Interviewer: The target is a DUF4232 domain-containing protein from Nocardiopsaceae: MAAPEQPEDACRPQDVVATVEVDRTDYPAGVSPRITVTVVNTGAQTCTVDVSPESMELRITSGDDRIFSTADCVEGQSRDREQLHRGVPVTRTVEWDRTRSWTDCRDADVAARSGTYVATLHSDYDEGAEQQVFRLN

The starting binder is a nanobody: QVQLQESGGGLVQPGGSLRLSCAASGFTFSGYVDSWVRQAPGEGREWVSTILGSRGSPYYADSVKGRFTIARDNVKNTLYLLMDSLKSDDTAVYYCARYDIFEGPKEYWGQGTQVTVSS

This is the structural model for those sequences.
Amino acid sequence: MAAPEQPEDACRPQDVVATVEVDRTDYPAGVSPRITVTVVNTGAQTCTVDVSPESMELRITSGDDRIFSTADCVEGQSRDREQLHRGVPVTRTVEWDRTRSWTDCRDADVAARSGTYVATLHSDYDEGAEQQVFRLN
Amino acid sequence: QVQLQESGGGLVQPGGSLRLSCAASGFTFSGYVDSWVRQAPGEGREWVSTILGSRGSPYYADSVKGRFTIARDNVKNTLYLLMDSLKSDDTAVYYCARYDIFEGPKEYWGQGTQVTVSS
């Protein structure tokens, strides 16, 4: 992939590090998890990354059950482009209300049950980001 | 009151070593991205190294790879830069920077510590 030459050029995937972090490992009843995606450009040139929920998808699972995704039911073709200056992090934080989301956008209000959950990041930039395990009480 | 304070700079011969420390105070133990940035006389700021993620993964500018090591001690709330095989081109004021990933786009900087590599 060609290296970026101007700040408006796309970052190469190998130059971007993406991570996911949760603010607690245990959440009391009624407390919403806060989950932050962080991206850092480790390449030499300022470049542009799309940090939209579709491009930097946060997915929450419990066992084999897919519970929530930031990519579910996103209206339109929204983009969230950020210039990444070398070594300067850009973050997006999701406050999850502990309800399931659906790919078909059904109007169903289903609360996530108590138990163990895993937050994972799905993106073109860093598929090896460490997953985060947390509990809902 | 949050504060970052660098220390450990000084005069060293080429080929020498230094350990820089950055003491963080007033911060909660939360998610941070921590970096070292340097500025040589008459030049802009140059990114040196960043440590991020729950495992503390390190990343380096090409100019320092294999010579510098970033480390973070979350118990002491201290960031380190271990500098080996120093060159005259490493002469600069070294700043630590901390970005709080949960409390919005808040960037904190120290006052800097001078590193001089001279024979």
């Amino acid at each position: 992939m060609a290296a970026p030459e101007q700040p408006e050029d796309a970052c190469r995937p190998q130059d971007v590090v993406a991570t996911v972090e949760v603010d607690r490992t245990d959440y009391p009843a009624g407390v919403s998890p806060r989950i932050t995606v962080t991206v850092v450009n480790t390449g030499a040139q300022t470049c542009t990354v799309d940090v939209s929920p579709e491009s930097m998808e946060l997915r929450i699972t419990s066992g084999d059950d897919r519970i929530f995704s930031t990519a579910d039911c996103v209206e339109g073709q929204s983009r969230d482009r950020e210039q990444l200056h070398r070594g300067v992090p850009v973050t997006r934080t999701v406050e999850w209300d502990r309800t399931r989301s659906w790919t078909d956008c059904r109007d169903a209000d289903v609360a996530a049950r108590s138990g163990t959950y895993v937050a994972t990041l799905h993106s073109d930039y860093d598929e090896g980001a460490e997953q985060q395990v947390f509990r809902l009480n | 009151q949050v504060q970052l304070q660098e220390s450990g700079g000084g005069l060293v011969q080429p080929g020498g070593s230094l350990r820089l420390s950055c003491a963080a105070s007033g911060f909660t133990f939360s998610g941070y991205v921590d970096s070292w940035v340097r500025q040589a006389p008459g030049e802009g700021r140059e990114w040196v190294s960043t440590i991020l993620g729950s495992r503390g993964s390190p990343y380096y500018a090409d100019s320092v790879k294999g010579r510098f090591t970033i480390a973070r001690d979350n118990v002491k709330n201290t960031l380190y830069l271990l500098m080996d095989s120093l060159k005259s081109d490493d002469t600069a004021v070294y700043y630590c920077a901390r970005y709080d990933i949960f409390e919005g786009p808040k960037e904190y900087w120290g006052q800097g510590t001078q590193v001089t590599v001279s024979s």

With each chain numbered sequentially, how does the binder sit?

Designer: It lies across the target's strands and neighboring loops. In CDR3, I101 and F102 cover the strands around target E21 and T36, while Y99 joins CDR1's V33 against target P89. CDR2 reaches target V17, T19 and E130, and framework W47 rests on target T42, R86 and G87. All structures and binding effects here are computed, and would need experiments to confirm them.

Interviewer: Binder E107, in CDR3, has no steady target contact. Would E107R leave binding unaffected?

Designer: No, predicted binding rises, and this candidate becomes the incumbent. The arginine only grazes target G87, V88 and P89, so contacts explain little. Reversing the charge may suit a target with several acidic residues at this site.

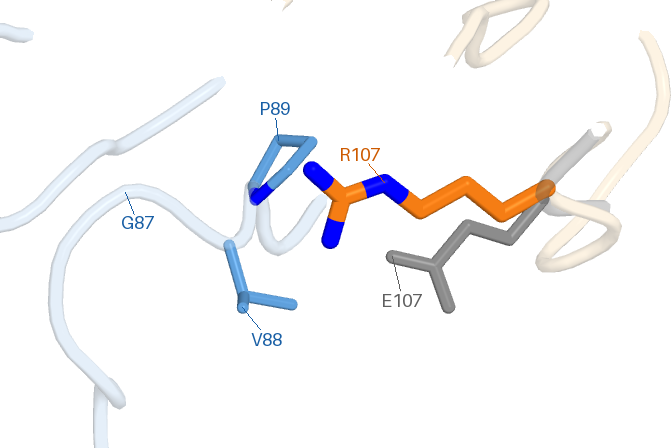
E107R beside target G87, V88 and P89, with the old side chain gray, the new one orange and target residues blue. Each close-up shows one of several predicted models, with close polar atoms joined by dashes; the text counts only contacts that most of the models share.

Interviewer: In CDR2, L52 rests against target V17 and T19. Is L52I likely to strengthen binding?

Designer: No, it is predicted to weaken it. Isoleucine adds target V40, but binder Y99 trades its packing and hydrogen bond with target T91 for contact with V88. That shift may contribute, though it need not be the cause.

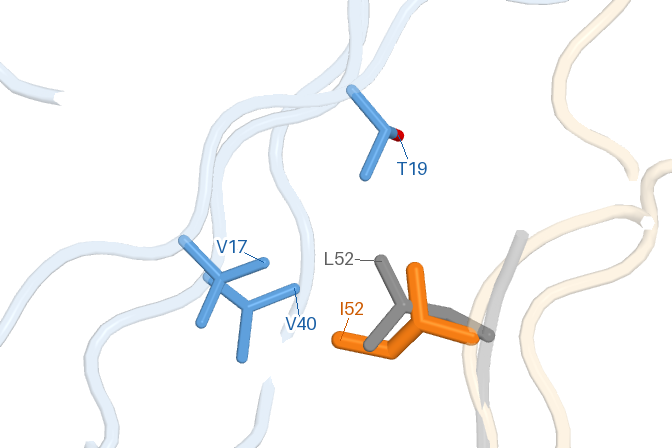
L52I with target V17, T19 and V40.

Interviewer: Binder V33 touches target P89, and CDR2's Y59 touches target V17 and T42. Would V33Y/Y59V hurt binding?

Designer: Yes, it's predicted to hurt badly, and no reliable binding arrangement emerges. Tyrosine may crowd position 33 while valine falls short at 59, but their effects can't be separated.

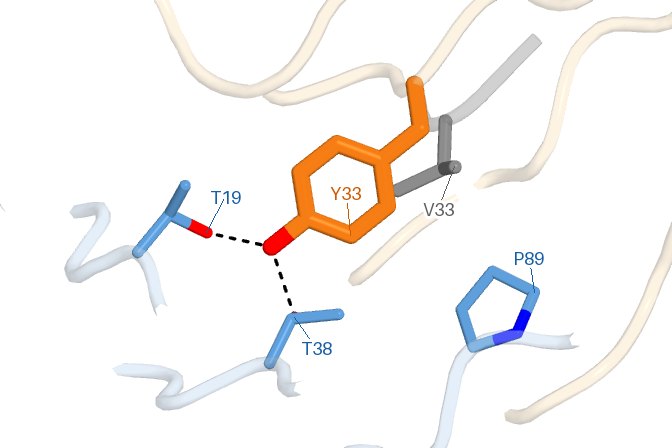
V33Y with target T19, T38 and P89.

Interviewer: G53 in CDR2 just brushes target T19 and E21. Is the G53I candidate a stronger binder than the incumbent?

Designer: No, it is modelled as far weaker, with no dependable placement on the target. This lone replacement suggests the loop needs glycine's small size or backbone freedom.

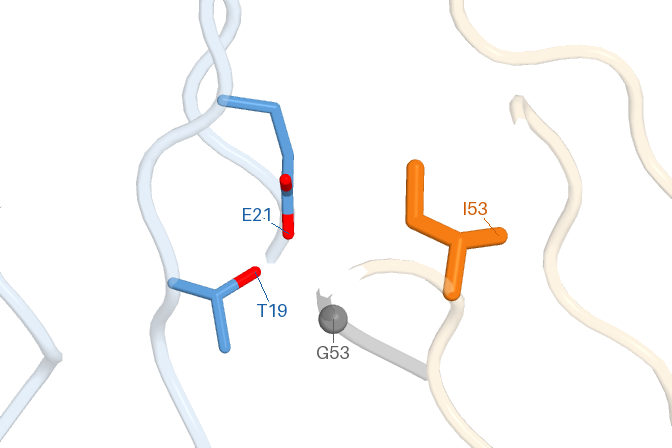
G53I with target T19 and E21.

Interviewer: Binder L52 contacts target V17 and T19, while binder R107 skims the target loop around V88. Would L52I/R107N leave binding unchanged?

Designer: No, computed binding improves, and both replacements carry forward. I52 adds target V40, and N107 has no steady partner. Binder E103 gains a salt bridge to target R34, while binder S54 loses its backbone hydrogen bond to target E21. Since L52I alone was unfavorable, its effect seems to depend on context, in a way the contacts don't settle.

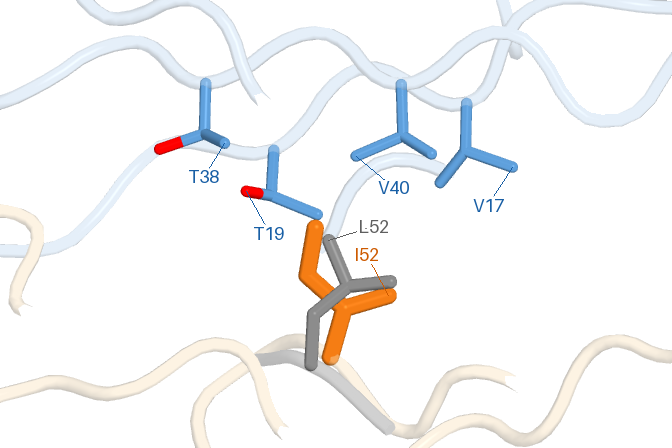
L52I with target V17, T19, T38 and V40.

Interviewer: Binder Y59 lies on target V17 and T42. Binder I101 touches target E21, T36 and T91, with a backbone hydrogen bond to T36. Is Y59H/I101A likely to strengthen binding?

Designer: No, a large loss is predicted, and the binder's placement becomes uncertain. Both side chains shrink, plausibly removing packing from separate parts of the interface.

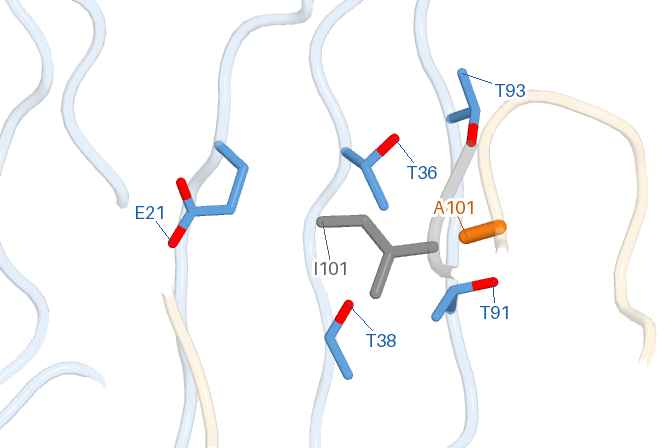
I101A with target E21, T36, T38, T91 and T93.

Interviewer: Binder I52 covers target V17, T19 and V40, and CDR2's R55 leans on target E130. Binder Y99 touches target P89 and T91, hydrogen bonding to the latter. Would I52M/R55G/Y99L hurt?

Designer: Yes, it's predicted to hurt greatly. Methionine adds target T38, and binder S54 regains its backbone bond, but glycine gives up E130 and leucine keeps only P89. Those losses may outweigh the added packing.

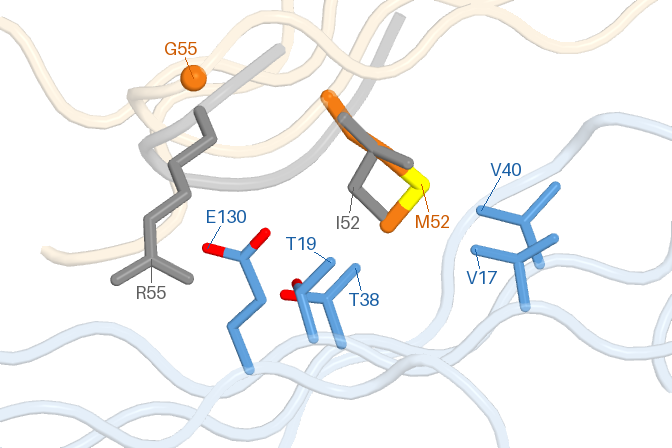
I52M/R55G with target V17, T19, T38, V40 and E130.

Interviewer: Binder V33 and R55 touch target P89 and E130, respectively. Binder F102 spans target E21, V22, D23, R34 and T36, with a backbone hydrogen bond to R34. Does V33T/R55N/F102L bind more strongly than the incumbent?

Designer: No, it is expected to be much weaker, and its contacts can't be assigned reliably. Losing the broad aromatic ring across the strands is a plausible cause, though the other replacements may share the blame.

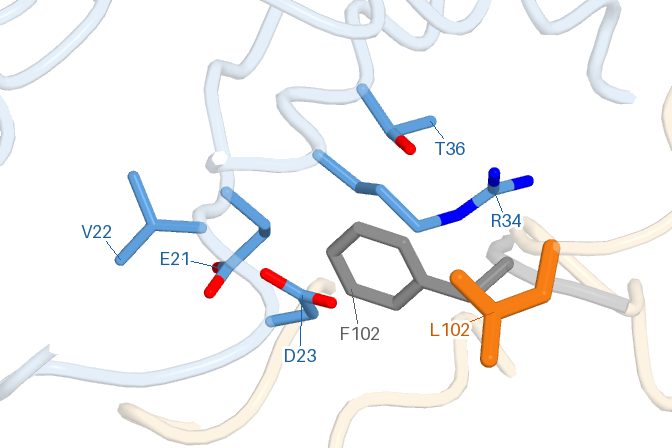
F102L with target E21, V22, D23, R34 and T36.

Interviewer: S54 in CDR2 hydrogen bonds to target E130 and Q132, and binder I101 sits on target E21, T36 and T91. Is it true that S54R/I101V would leave binding unaffected?

Designer: No, predicted binding drops. Valine keeps isoleucine's contacts and adds target T38, but arginine merely brushes target E21 and Q132. Binder E103 also loses its salt bridge. Giving up polar contacts without firm substitutes may be the cost.

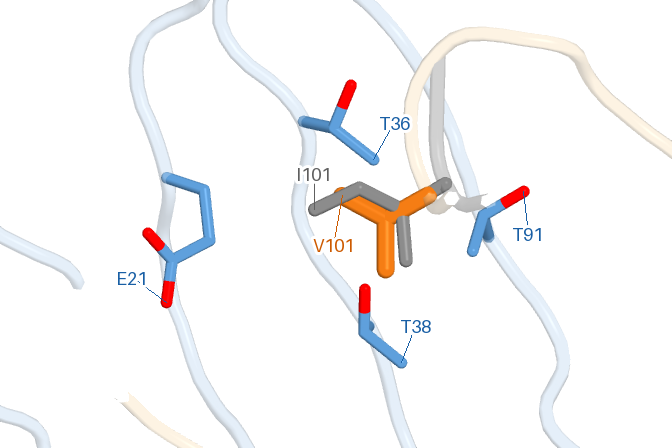
I101V with target E21, T36, T38 and T91.

Interviewer: Binder R55 rests on target E130, and binder I101 supplements its packing with that backbone bond to target T36. Is R55S/I101P likely to strengthen binding?

Designer: No, the prediction is weaker binding. Serine still touches E130, and proline keeps target T36 and T91 but loses E21 and the backbone bond. Proline has no amide hydrogen to donate, which may matter beside a strand. Elsewhere, binder S54 regains its backbone bond and E103 loses its salt bridge.

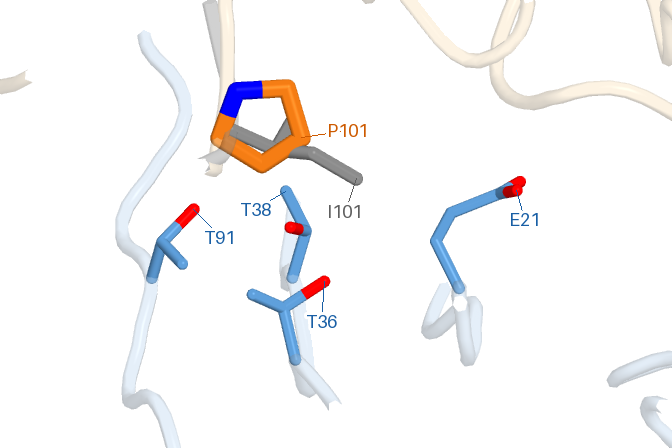
I101P with target E21, T36, T38 and T91.

Interviewer: G31 in CDR1 grazes target E21. Binder Y99 holds target P89 and T91, and binder I101 touches target E21, T36 and T91. Would G31S/Y99L/I101V hurt?

Designer: Yes, it's predicted to hurt. The new serine packs against E21 and hydrogen bonds to it, and binder S54 regains its backbone bond there. However, neither leucine nor valine holds T91, and binder E103's salt bridge goes. The gains apparently don't compensate for trimming CDR3.

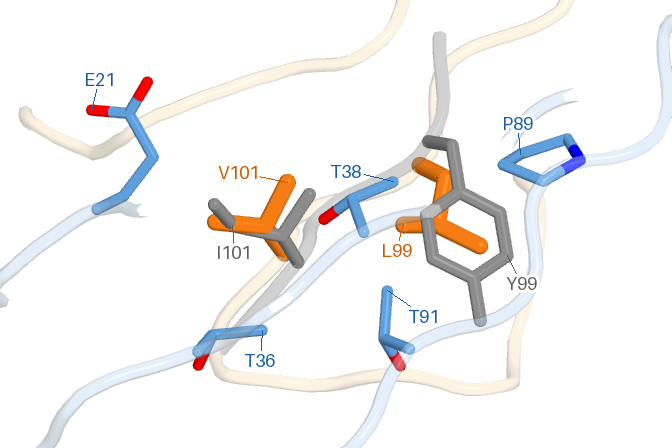
Y99L/I101V with target E21, T36, T38, P89 and T91.

Interviewer: Binder S54 bonds to target E130 and Q132, while binder Y99 contacts target P89 and T91. Is S54R/Y99L stronger than the incumbent?

Designer: No, it is computed to be far weaker. Arginine makes a salt bridge and a backbone hydrogen bond with target E21, and bonds to the backbone of target V22. Leucine retains only P89. Every candidate with Y99L has fared worse, which suggests the tyrosine matters, although none isolates it.

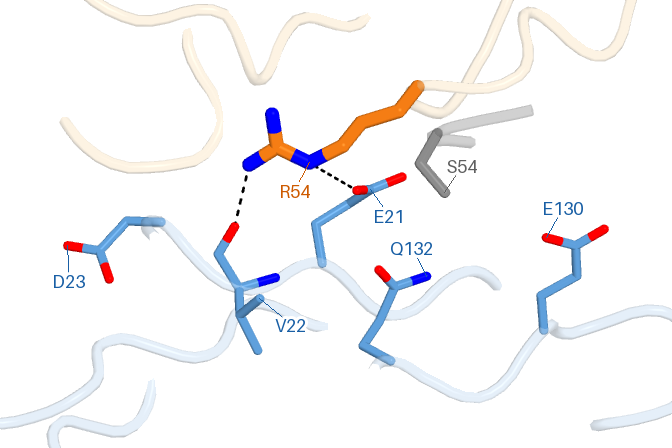
S54R with target E21, V22, D23, E130 and Q132.

Interviewer: Binder V33 meets target P89, and binder I101 lies across target E21, T36 and T91. Would V33Y/I101N leave binding as it is?

Designer: No, predicted binding falls sharply, with no trustworthy fit to inspect. Tyrosine may be too bulky, and polar asparagine may substitute poorly for isoleucine against the threonines' methyl groups.

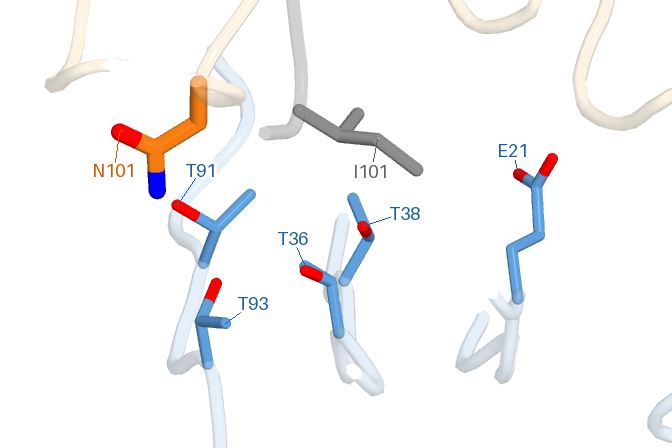
I101N, overlaid on the earlier design's pose, with target E21, T36, T38, T91 and T93.

Interviewer: Binder S54 bonds to target E130 and Q132, while P105 and N107 in CDR3 have no steady partners. Is S54R/P105G/N107R likely to strengthen binding?

Designer: Yes, that is the prediction, and it becomes the incumbent. R54 makes the salt bridge and backbone bond with target E21, plus the bond to target V22's backbone. G105 skims target T91, and R107 has no lasting contact. Binder Y99 loses T91, now resting on target V88 and P89, and binder E103 loses its salt bridge, so neither lost interaction seems essential. Glycine may let CDR3 settle while R54 engages the acid, but no replacement earns the credit alone.

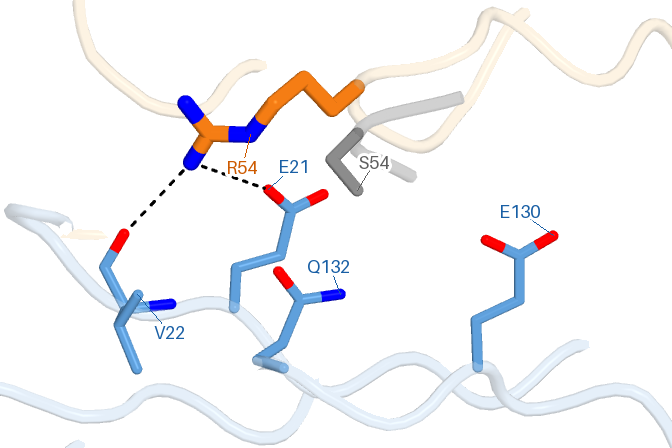
S54R with target E21, V22, E130 and Q132.

Interviewer: In CDR3, Y99 now touches target V88 and P89, F102 spans target E21 to D23 and R34 to T36, and G104 grazes target T91. Would Y99P/F102I/G104P hurt?

Designer: Yes, it's predicted to hurt severely. P99 contacts target P89 and T91, but I102 only brushes target R34 and T93, and P104 skims target T91 and R92. Binder I101 loses its hold on target E21 and T36, including the backbone bond. Binder F29 and Y32 pick up contacts along target E21 to D23, suggesting that the prolines and the missing rings shift the whole fit.

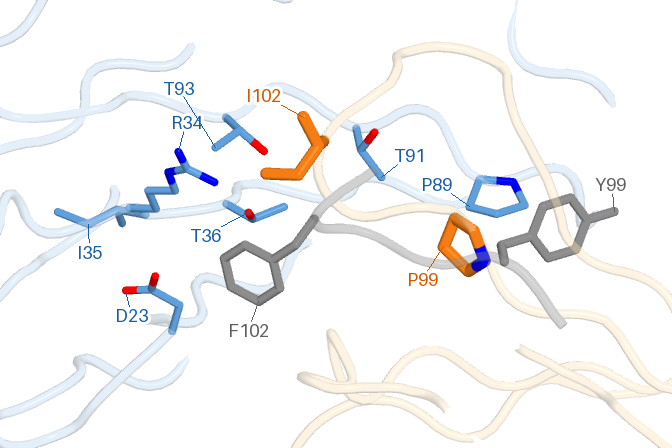
Y99P/F102I with target D23, R34, I35, T36, P89, T91 and T93.

Interviewer: Binder G53 and G104 lightly touch target E21 and T91, respectively, and binder R55 has a salt bridge to target E130. Is G53P/R55Y/G104P stronger than the incumbent?

Designer: No, it is modelled as much weaker. P53 presses on E21 and P104 still grazes T91, but tyrosine finds no steady partner. Binder I101 loses its backbone bond, and F102 loses target I35. Stiffer loops and the missing charge pair could both contribute.

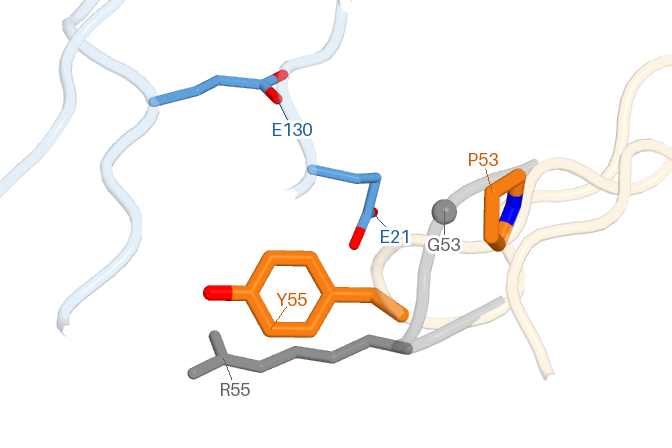
G53P/R55Y with target E21 and E130.

Interviewer: S35 in CDR1 brushes target G87, binder I52 covers target V17, T19 and V40, and binder R54 bonds to target E21 and V22. Would S35H/I52N/R54Q leave binding unaffected?

Designer: No, expected binding drops steeply, and no convincing placement remains. Histidine adds bulk, asparagine puts a polar group against valines, and glutamine cannot form a salt bridge. Any of these might be responsible.

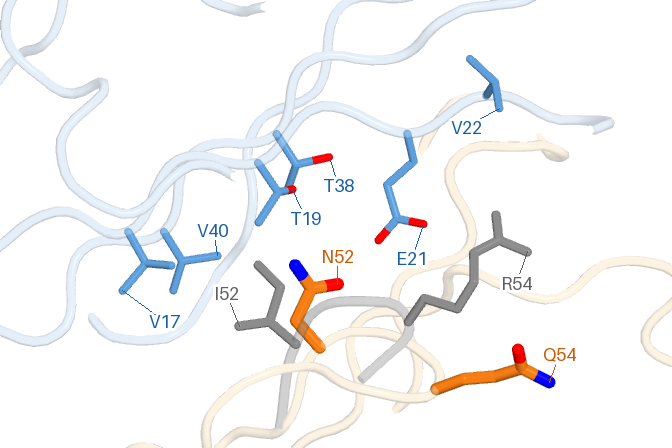
I52N/R54Q, overlaid on the earlier design's pose, with target V17, T19, E21, V22, T38 and V40.

Interviewer: Which design comes out best overall?

Designer: The one carrying L52I/S54R/P105G/E107R relative to the start. It is predicted to bind far better than the starting design, with a confidently modelled interface: QVQLQESGGGLVQPGGSLRLSCAASGFTFSGYVDSWVRQAPGEGREWVSTIIGRRGSPYYADSVKGRFTIARDNVKNTLYLLMDSLKSDDTAVYYCARYDIFEGGKRYWGQGTQVTVSS

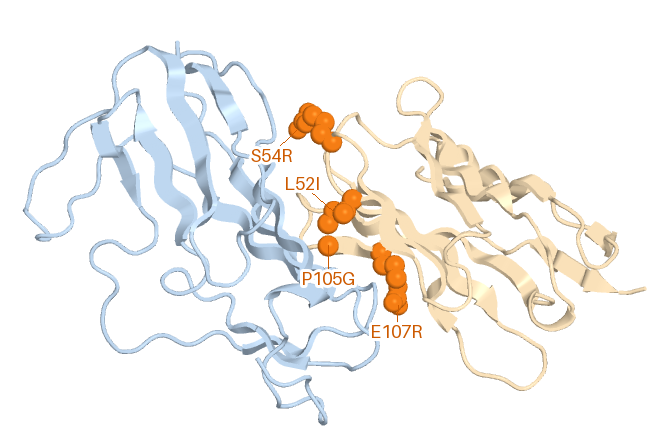
The whole final complex, with the target pale blue, the binder pale orange and side chains that differ from the start as orange spheres.

Interviewer: What does this target want from a binder?

Designer: The predictions favor hydrophobic cover over its strands: branched I101 and aromatic F102, with their backbone bonds to target T36 and R34, and an aliphatic residue at binder position 52. Around the target's loops, they favor keeping the binder's compact V33 and aromatic Y59 and Y99. Binder W47 also packs there, though no candidate tests it.

They also favor binder arginines at 54 and 55, facing target E21 and E130, although R54 comes out ahead only alongside P105G/N107R. They argue against bulk at binder positions 33 and 53, polar residues at 52 and 101, loss of the aromatic rings, and proline at 53, 99, 101 or 104. Of those warnings, only the one against bulk at 53 rests on a lone replacement, and the rest are inferred from combinations.